# Tuning a nanobody against a DUF1540 protein

The target, a DUF1540 domain-containing protein from Eubacteriales: MIKSNLNCIVSSCAYNNDGYCYASHIKINGYDAINSKDTNCETYVKGSFESLSSKSDEVITNSQNISCSAKNCTYNFYGGCNADHVLISTRDSKCDTFRIKN

The starting nanobody: EVQLLESGGGEVQPGGSLRLSCAASGFTSSNSVTSWYRQAPGKQREWVSTIYSDGYTDYAESVKGRFTISRDNAKNTLYLQMSSLRAEDTAVYYCAKWDIYYDRDGFVSASWGQGTLVTVKP

Predicted complex (target, then binder):
Amino acid sequence: MIKSNLNCIVSSCAYNNDGYCYASHIKINGYDAINSKDTNCETYVKGSFESLSSKSDEVITNSQNISCSAKNCTYNFYGGCNADHVLISTRDSKCDTFRIKN
Amino acid sequence: EVQLLESGGGEVQPGGSLRLSCAASGFTSSNSVTSWYRQAPGKQREWVSTIYSDGYTDYAESVKGRFTISRDNAKNTLYLQMSSLRAEDTAVYYCAKWDIYYDRDGFVSASWGQGTLVTVKP
């Protein structure tokens, strides 16, 4: 069973546990992005999940907790994200779900 | 379904070395990220190291310079070379594999091994 429509495989992030994000809110940068590599998760903090235990009190983040500045993304709806599924991946914490508007 | 089997754990003295292996079998994607985690008694599981699909490696600060993650794609095997071991490295070590399916809207399939115990004597 899927626990959230947001997956993050950036295992080095302190908010990451088992492929999910436990930050109360995440911000995606990429105001002028034209592809996924121009985006990144600003909320990323390198560290272990245990080292931030007081902030990791077990509510799994989903796409409704995303603020996104990527105005060129087809899924951006007034600074939020209306994609059915969101993937934050790679070493640079990019939004792989990004798709440019046309 | 991917199955992961860790091996290489055991007892060592402080300053010693071990190499952990994680053999993967079953269906996998060409876009995978593999990691080592560890769980000490009474603590939450913590991230140790990751090797990304492009070969980039990253490490927790507590192990950087002492541990090296590597992968043999021909054998579908992930390794963790541990050196300069300390008592605080005592834990059950788990490998994890995330297979990304971009043709399925970025669906991620997660697989975990059963773990291998590493004990570093005080």

The site centres on target loop residues Ile9 and Ser11, with the charged Asp18, Lys46, Arg91 and Asp96 around them. The nanobody covers Ile9 with its binding loops CDR1 and CDR3, meets Ser11 with its framework, and offers acidic CDR2 residues to Lys46 and Arg91. Numbering runs sequentially along each chain, without an antibody scheme.

All structures and effects on binding here are computed, not measured. Each variant makes one or more swaps in the reference, meaning the best nanobody so far.

## CDR1 and the loop around target Ser11

Let's talk about serine 35 to isoleucine, in CDR1. It is predicted to help binding. Serine only grazes target Ser11, whereas isoleucine rests against it, plausibly filling spare room. The hydrogen bond to Ser11 passes from binder Tyr37 to Thr50, and binder Arg45 loses its salt bridge to target Asp18. This variant becomes the reference.

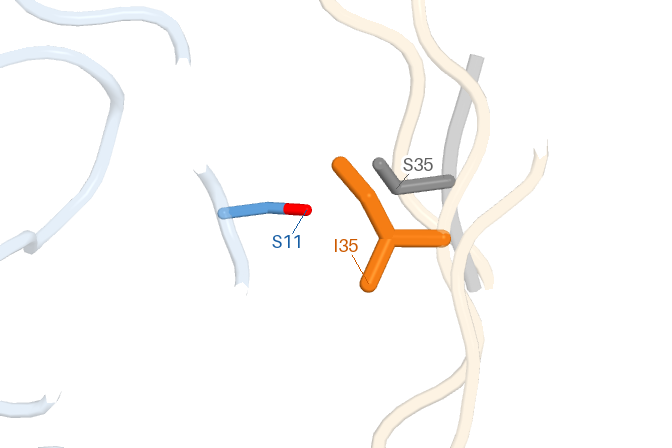
Serine 35 to isoleucine beside target Ser11, with the old side chain gray, the new one orange and target residues blue. Here and below, any dashes link polar atoms that lie close in one sampled model; some don't hold up in repeat predictions, and the text doesn't count them.

## CDR2 and CDR3 around target Ile9 and Arg91

Against the reference, the variant with tyrosine 52 to arginine, phenylalanine 107 to tyrosine and alanine 110 to serine loses on predicted affinity. In CDR2, position 52 trades target Ser11 and Thr90 for Ile9 and Ser89. In CDR3, Tyr107 reaches target Met1 and Ser110 hydrogen-bonds to target Asp18. Binder Asp54 loses its salt bridge to target Arg91, a possible cost, though no single swap can be blamed.

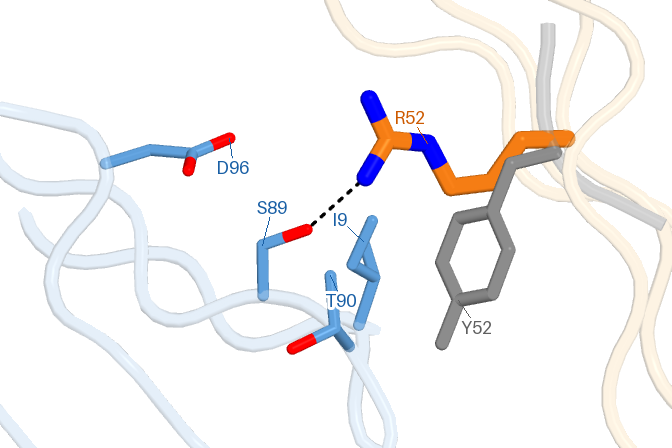
Tyrosine 52 to arginine near target Ile9, Ser89 and Thr90, with the old binder laid onto the new pose.

A check of tryptophan 98 to serine flags predicted affinity as sharply down. The CDR3 tryptophan spreads across target Ile9, Ser11, Asn16, Asp18 and Gly19, and without it no reliable complex emerges. Serine is probably far too small to replace that broad ring.

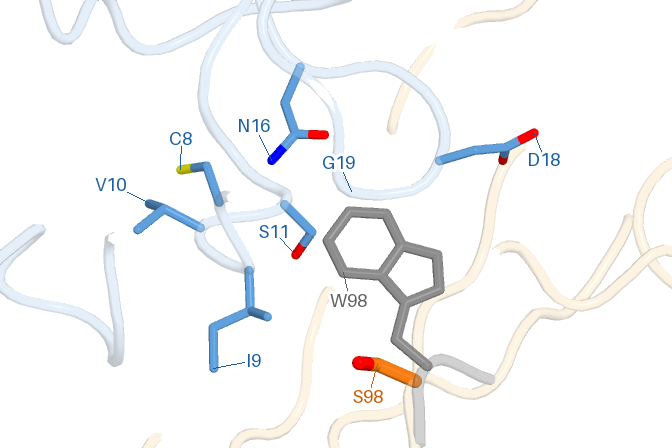
Tryptophan 98 to serine, laid onto the earlier pose near target Ile9, Ser11, Asn16, Asp18 and Gly19.

Consider aspartate 105 to tyrosine, also in CDR3. It helps modelled binding. A backbone hydrogen bond to target His85 gives way to contact with target Ile2, suggesting that a large uncharged side chain suits this spot better than a carboxylate. Tyr105 joins Ile35 in the reference.

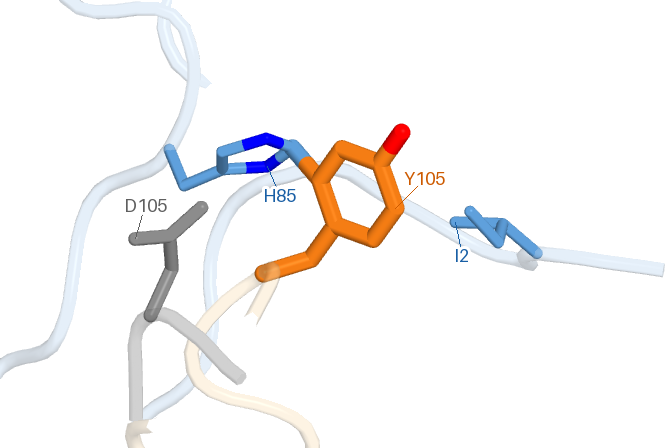
Aspartate 105 to tyrosine, with target Ile2 and His85.

Against this reference, the tyrosine 52 to glutamate variant loses heavily on predicted affinity. Locally it looks attractive: glutamate keeps the contacts with target Thr90 and Arg91, adding a salt bridge to Arg91 and a hydrogen bond to its backbone. But the pose shifts, binder Val33 leaves target Ile9, and framework hydrogen bonds to target Asn17 and Ser48 disappear. In this background, the rearrangement may outweigh the new charge pair.

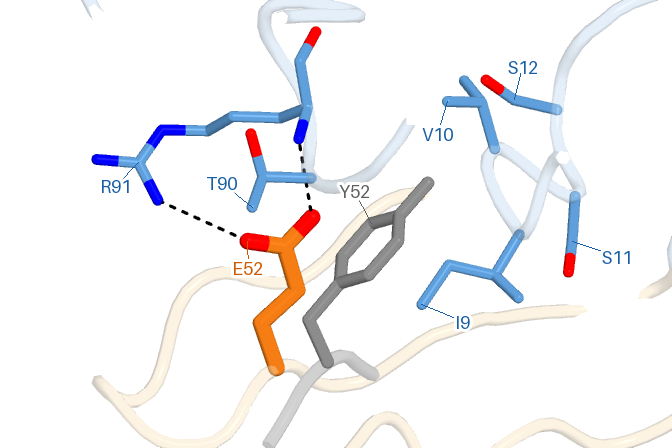
Tyrosine 52 to glutamate, with target Ile9 through Ser12, Thr90 and Arg91.

For isoleucine 100 to leucine, phenylalanine 107 to tyrosine and alanine 110 to glycine, all in CDR3, computed affinity reads far lower. Leu100 keeps target Ile9 and adds Leu87, position 107 moves from target Ile2 to His85, and Gly110 gives up alanine's contact with target Asp18. Glycine may also loosen the loop, but the effects cannot be separated.

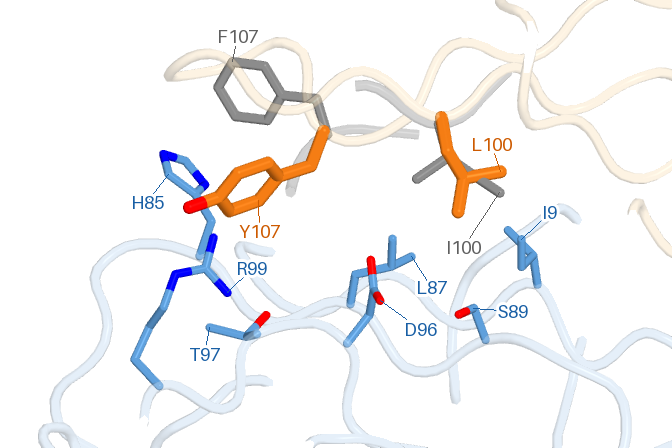
Phenylalanine 107 to tyrosine and isoleucine 100 to leucine near target Ile9, His85 and Leu87, with the old binder laid onto the new pose.

Take valine 33 to proline in CDR1, with tyrosine 52 to methionine and aspartate 54 to leucine in CDR2. Together they badly hurt predicted binding. The old residues hold target Ile9, Thr90 and Arg91. The variant docks differently, with Pro33 at target Gln64 and Leu54 at target Ser24 and Asn65, perhaps because several anchors vanish at once.

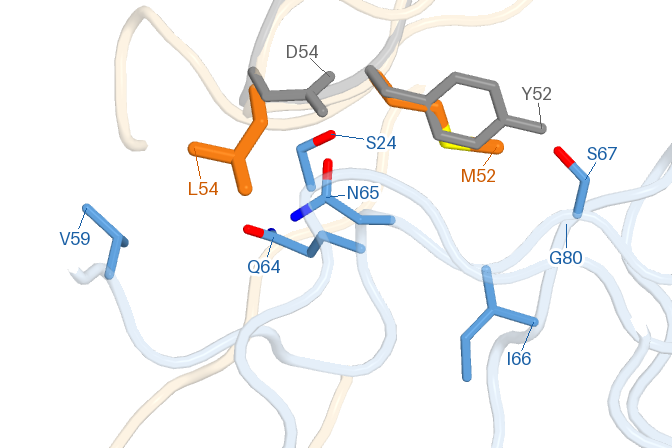
Tyrosine 52 to methionine and aspartate 54 to leucine near target Ser24, Gln64 and Asn65, with the old binder laid onto the new pose.

Compared with the reference, the CDR2 variant with tyrosine 52 to alanine, tyrosine 56 to arginine and tyrosine 59 to threonine falls far behind on modelled affinity. No dependable pose is found. Binder Tyr52 and Tyr56 normally lie against target Arg91, while the Tyr59 backbone bonds to target Lys46. Removing rings and placing a positive charge near Arg91 could both contribute.

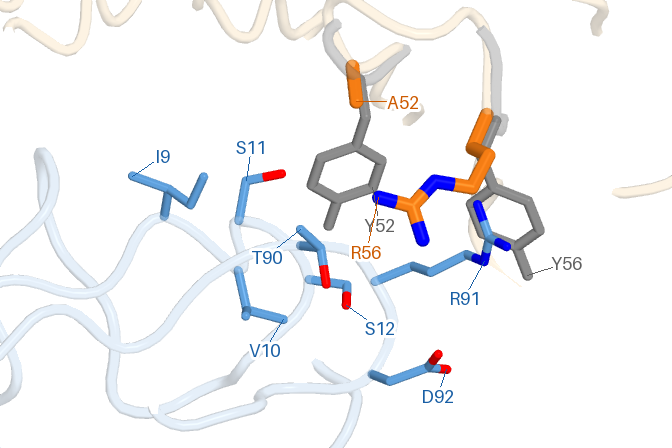
Tyrosine 52 to alanine and tyrosine 56 to arginine, laid onto the earlier pose near target Thr90, Arg91 and Asp92.

## The side chains facing target Ser11 and Arg91

With threonine 34 to serine, isoleucine 35 to serine and valine 108 to isoleucine, the affinity prediction points steeply down. In the reference, CDR1's Thr34 has no lasting target contact, Ile35 meets target Ser11, and CDR3's Val108 meets target Asn7. The variant cannot be placed with confidence, so there are no new contacts to explain the loss.

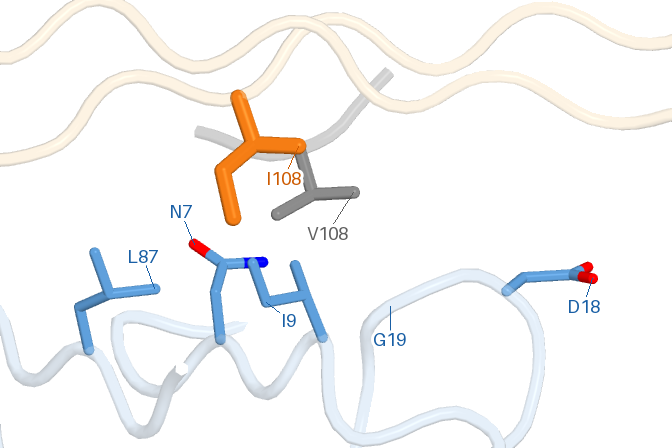
Valine 108 to isoleucine, with target Asn7, Ile9 and Leu87.

Let's look at isoleucine 35 to serine alone. It greatly hurts predicted binding. Contact with target Ser11 dwindles, and binder Trp47 loses target Lys46 and Ser48, although binder Tyr37 regains its hydrogen bond to Ser11. This swap could therefore account for much of the preceding loss.

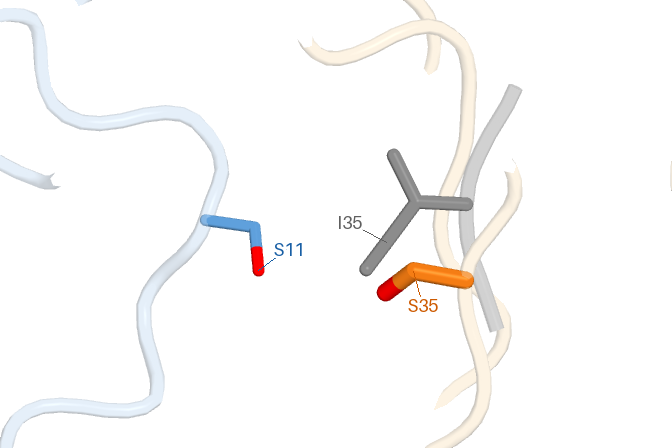
Isoleucine 35 to serine, beside target Ser11.

Against the reference, the isoleucine 35 to leucine variant loses on computed affinity. Leucine only brushes target Ser11, which binder Trp47 and Thr50 now press against. Since the two side chains match in size and are both hydrophobic, shape probably matters: isoleucine branches at the beta carbon, next to the backbone, and leucine farther out.

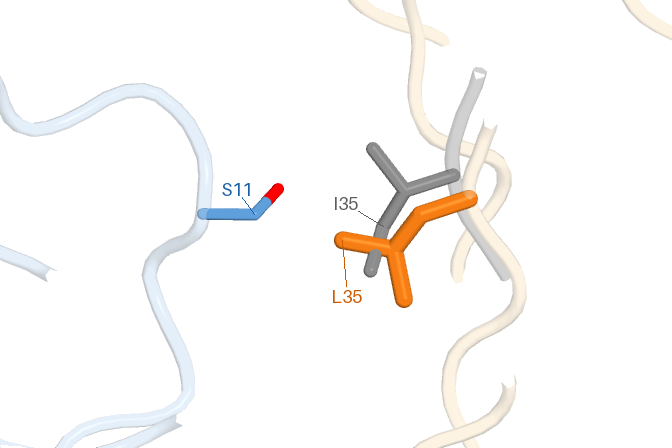
Isoleucine 35 to leucine, beside target Ser11.

Checking aspartate 54 to arginine in CDR2 shows predicted affinity far down. The salt bridge to target Arg91 disappears, and the new arginine finds no stable partner. Replacing attraction with a like charge is the likely cause.

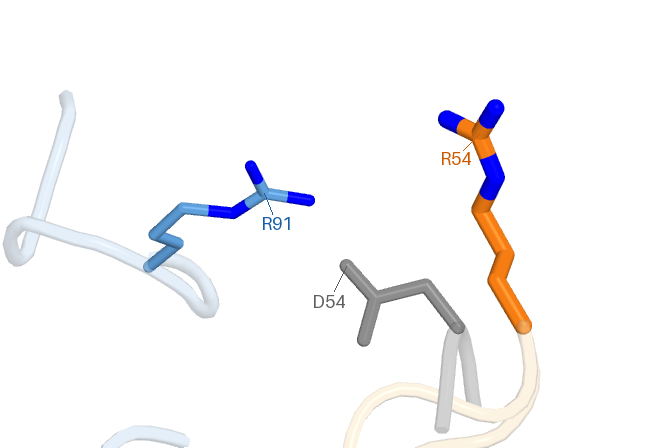
Aspartate 54 to arginine, beside target Arg91.

Now consider isoleucine 35 to glutamine. It is expected to hurt binding severely. Glutamine hydrogen-bonds to target Ser11, but the pose moves and binder Trp47 loses target Lys46 and Ser48. A long polar side chain seems a poor substitute for a compact hydrophobic one, even opposite a serine.

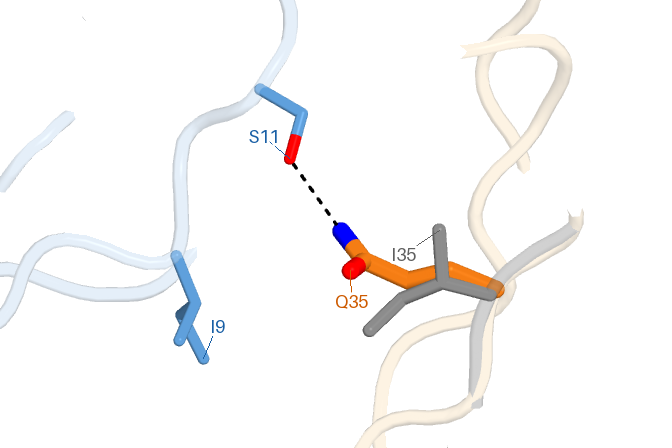
Isoleucine 35 to glutamine near target Ile9 and Ser11, with the old binder laid onto the new pose.

Set against the reference, the variant with isoleucine 35 to valine, tyrosine 52 to glutamate and glycine 106 to proline wins on predicted affinity. In a shifted pose, Val35 only skims target Ser11, while binder Tyr37 rests on it and forms a hydrogen bond. Glu52 again pairs with target Arg91. In CDR3, where glycine hardly reaches target Asn7, proline lies against target Leu87, Asp96 and Thr97 and may stiffen the loop.

Glu52 alone is strongly unfavorable, so its companions evidently matter, though neither is tested separately. All three swaps enter the reference.

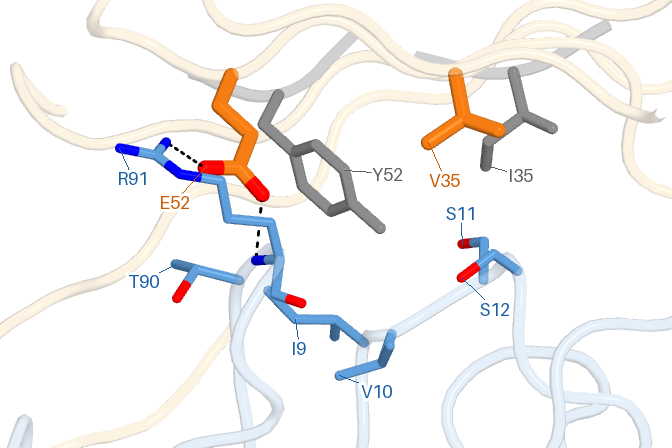
Tyrosine 52 to glutamate and isoleucine 35 to valine, with target Ser11, Thr90 and Arg91.

## The target surface from His85 to Thr97

For tyrosine 105 to leucine, the affinity prediction reads about flat. This CDR3 position switches from target His85 to Tyr75. The backbone of binder Pro106 gains a hydrogen bond to target His85, while binder Tyr102 loses one to target Asp96. These changes may cancel, and the reference keeps tyrosine.

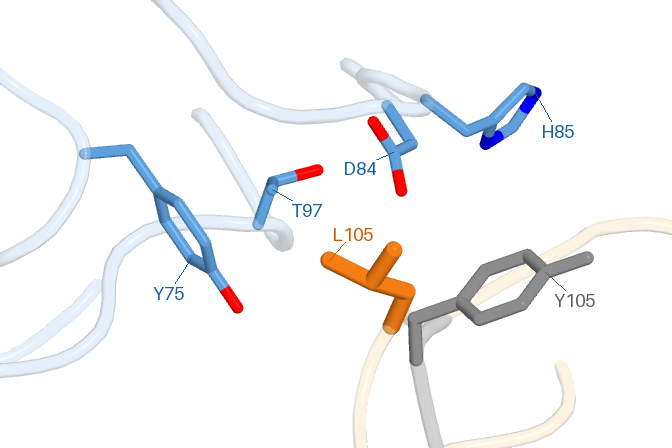
Tyrosine 105 to leucine, with target Tyr75, Asp84, His85 and Thr97.

Let's turn to tyrosine 56 to phenylalanine in CDR2. It leaves predicted binding essentially unchanged. Either ring lies against target Arg91, so the hydroxyl appears dispensable. The reference keeps Tyr56.

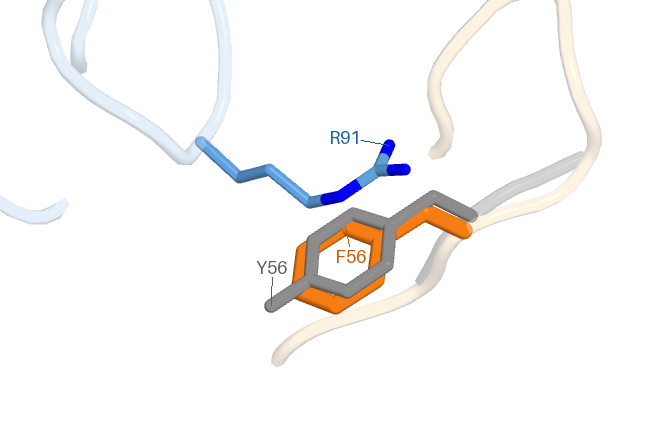
Tyrosine 56 to phenylalanine, beside target Arg91.

Against the reference, the variant with tyrosine 56 to alanine, tyrosine 105 to phenylalanine and proline 106 to glutamine loses on modelled affinity. Ala56 still touches target Arg91, but Phe105 lets go of target His85. Gln106 keeps proline's partners and adds hydrogen bonds to target Thr97 and the Asp96 backbone. Those bonds may not repay the lost ring surface and rigidity.

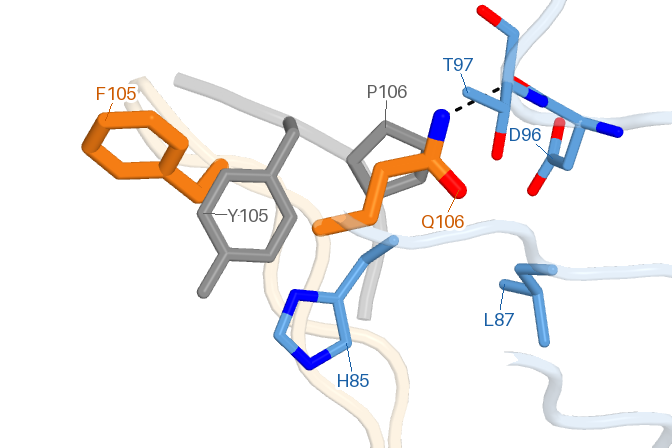
Proline 106 to glutamine and tyrosine 105 to phenylalanine, with target His85, Leu87, Asp96 and Thr97.

A check of threonine 50 to phenylalanine, tryptophan 98 to glutamine and proline 106 to leucine flags predicted affinity as sharply down. No trustworthy pose remains. In the reference, CDR2's Thr50 just reaches target Ser11, Trp98 covers target Ile9, Asp18 and Gly19, and Pro106 covers the target's Leu87 patch. Losing tryptophan is a reasonable suspect given the earlier serine swap, but it is not isolated here.

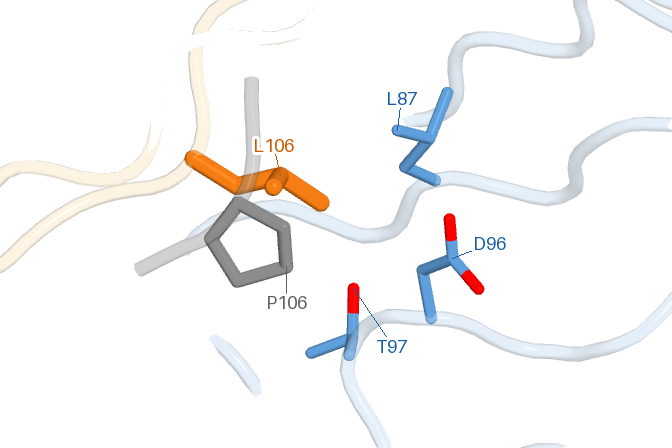
Proline 106 to leucine, with target Leu87, Asp96 and Thr97.

## The whole interface

The best design carries serine 35 to valine, tyrosine 52 to glutamate, aspartate 105 to tyrosine and glycine 106 to proline. It is predicted to bind far better than the start, with a confidently modelled interface.

Its sequence: EVQLLESGGGEVQPGGSLRLSCAASGFTSSNSVTVWYRQAPGKQREWVSTIESDGYTDYAESVKGRFTISRDNAKNTLYLQMSSLRAEDTAVYYCAKWDIYYDRYPFVSASWGQGTLVTVKP

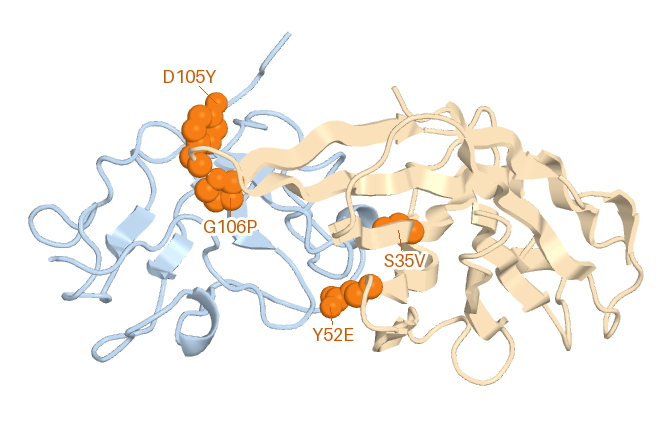
The final complex, with the target pale blue, the binder pale orange and side chains that differ from the start as orange spheres.

The predictions favor hydrophobic cover for target Ile9, supplied by binder Val33, Ile100, Val108 and the broad ring of Trp98. Near target Ser11, alongside binder Tyr37 and Trp47, they favor a beta-branched hydrophobic residue at 35: isoleucine, or valine together with Glu52 and Pro106.

Around this centre, the favored design matches charges, with binder Asp54 at target Arg91, binder Asp58 at target Lys46 and binder Arg45 at target Asp18, although only the first pair is tested. Binder position 56 accepts tyrosine or phenylalanine, and 105 accepts tyrosine or leucine. Proline at 106 belongs to the best combination, extending the interface over target Leu87, Asp96 and Thr97.

The predictions argue against a smaller polar residue at binder position 98, a positive charge at 54, and serine, leucine or glutamine at 35. They favor glutamate at 52 only in combination, so a new salt bridge or hydrogen bond is best judged by what happens to the rest of the interface.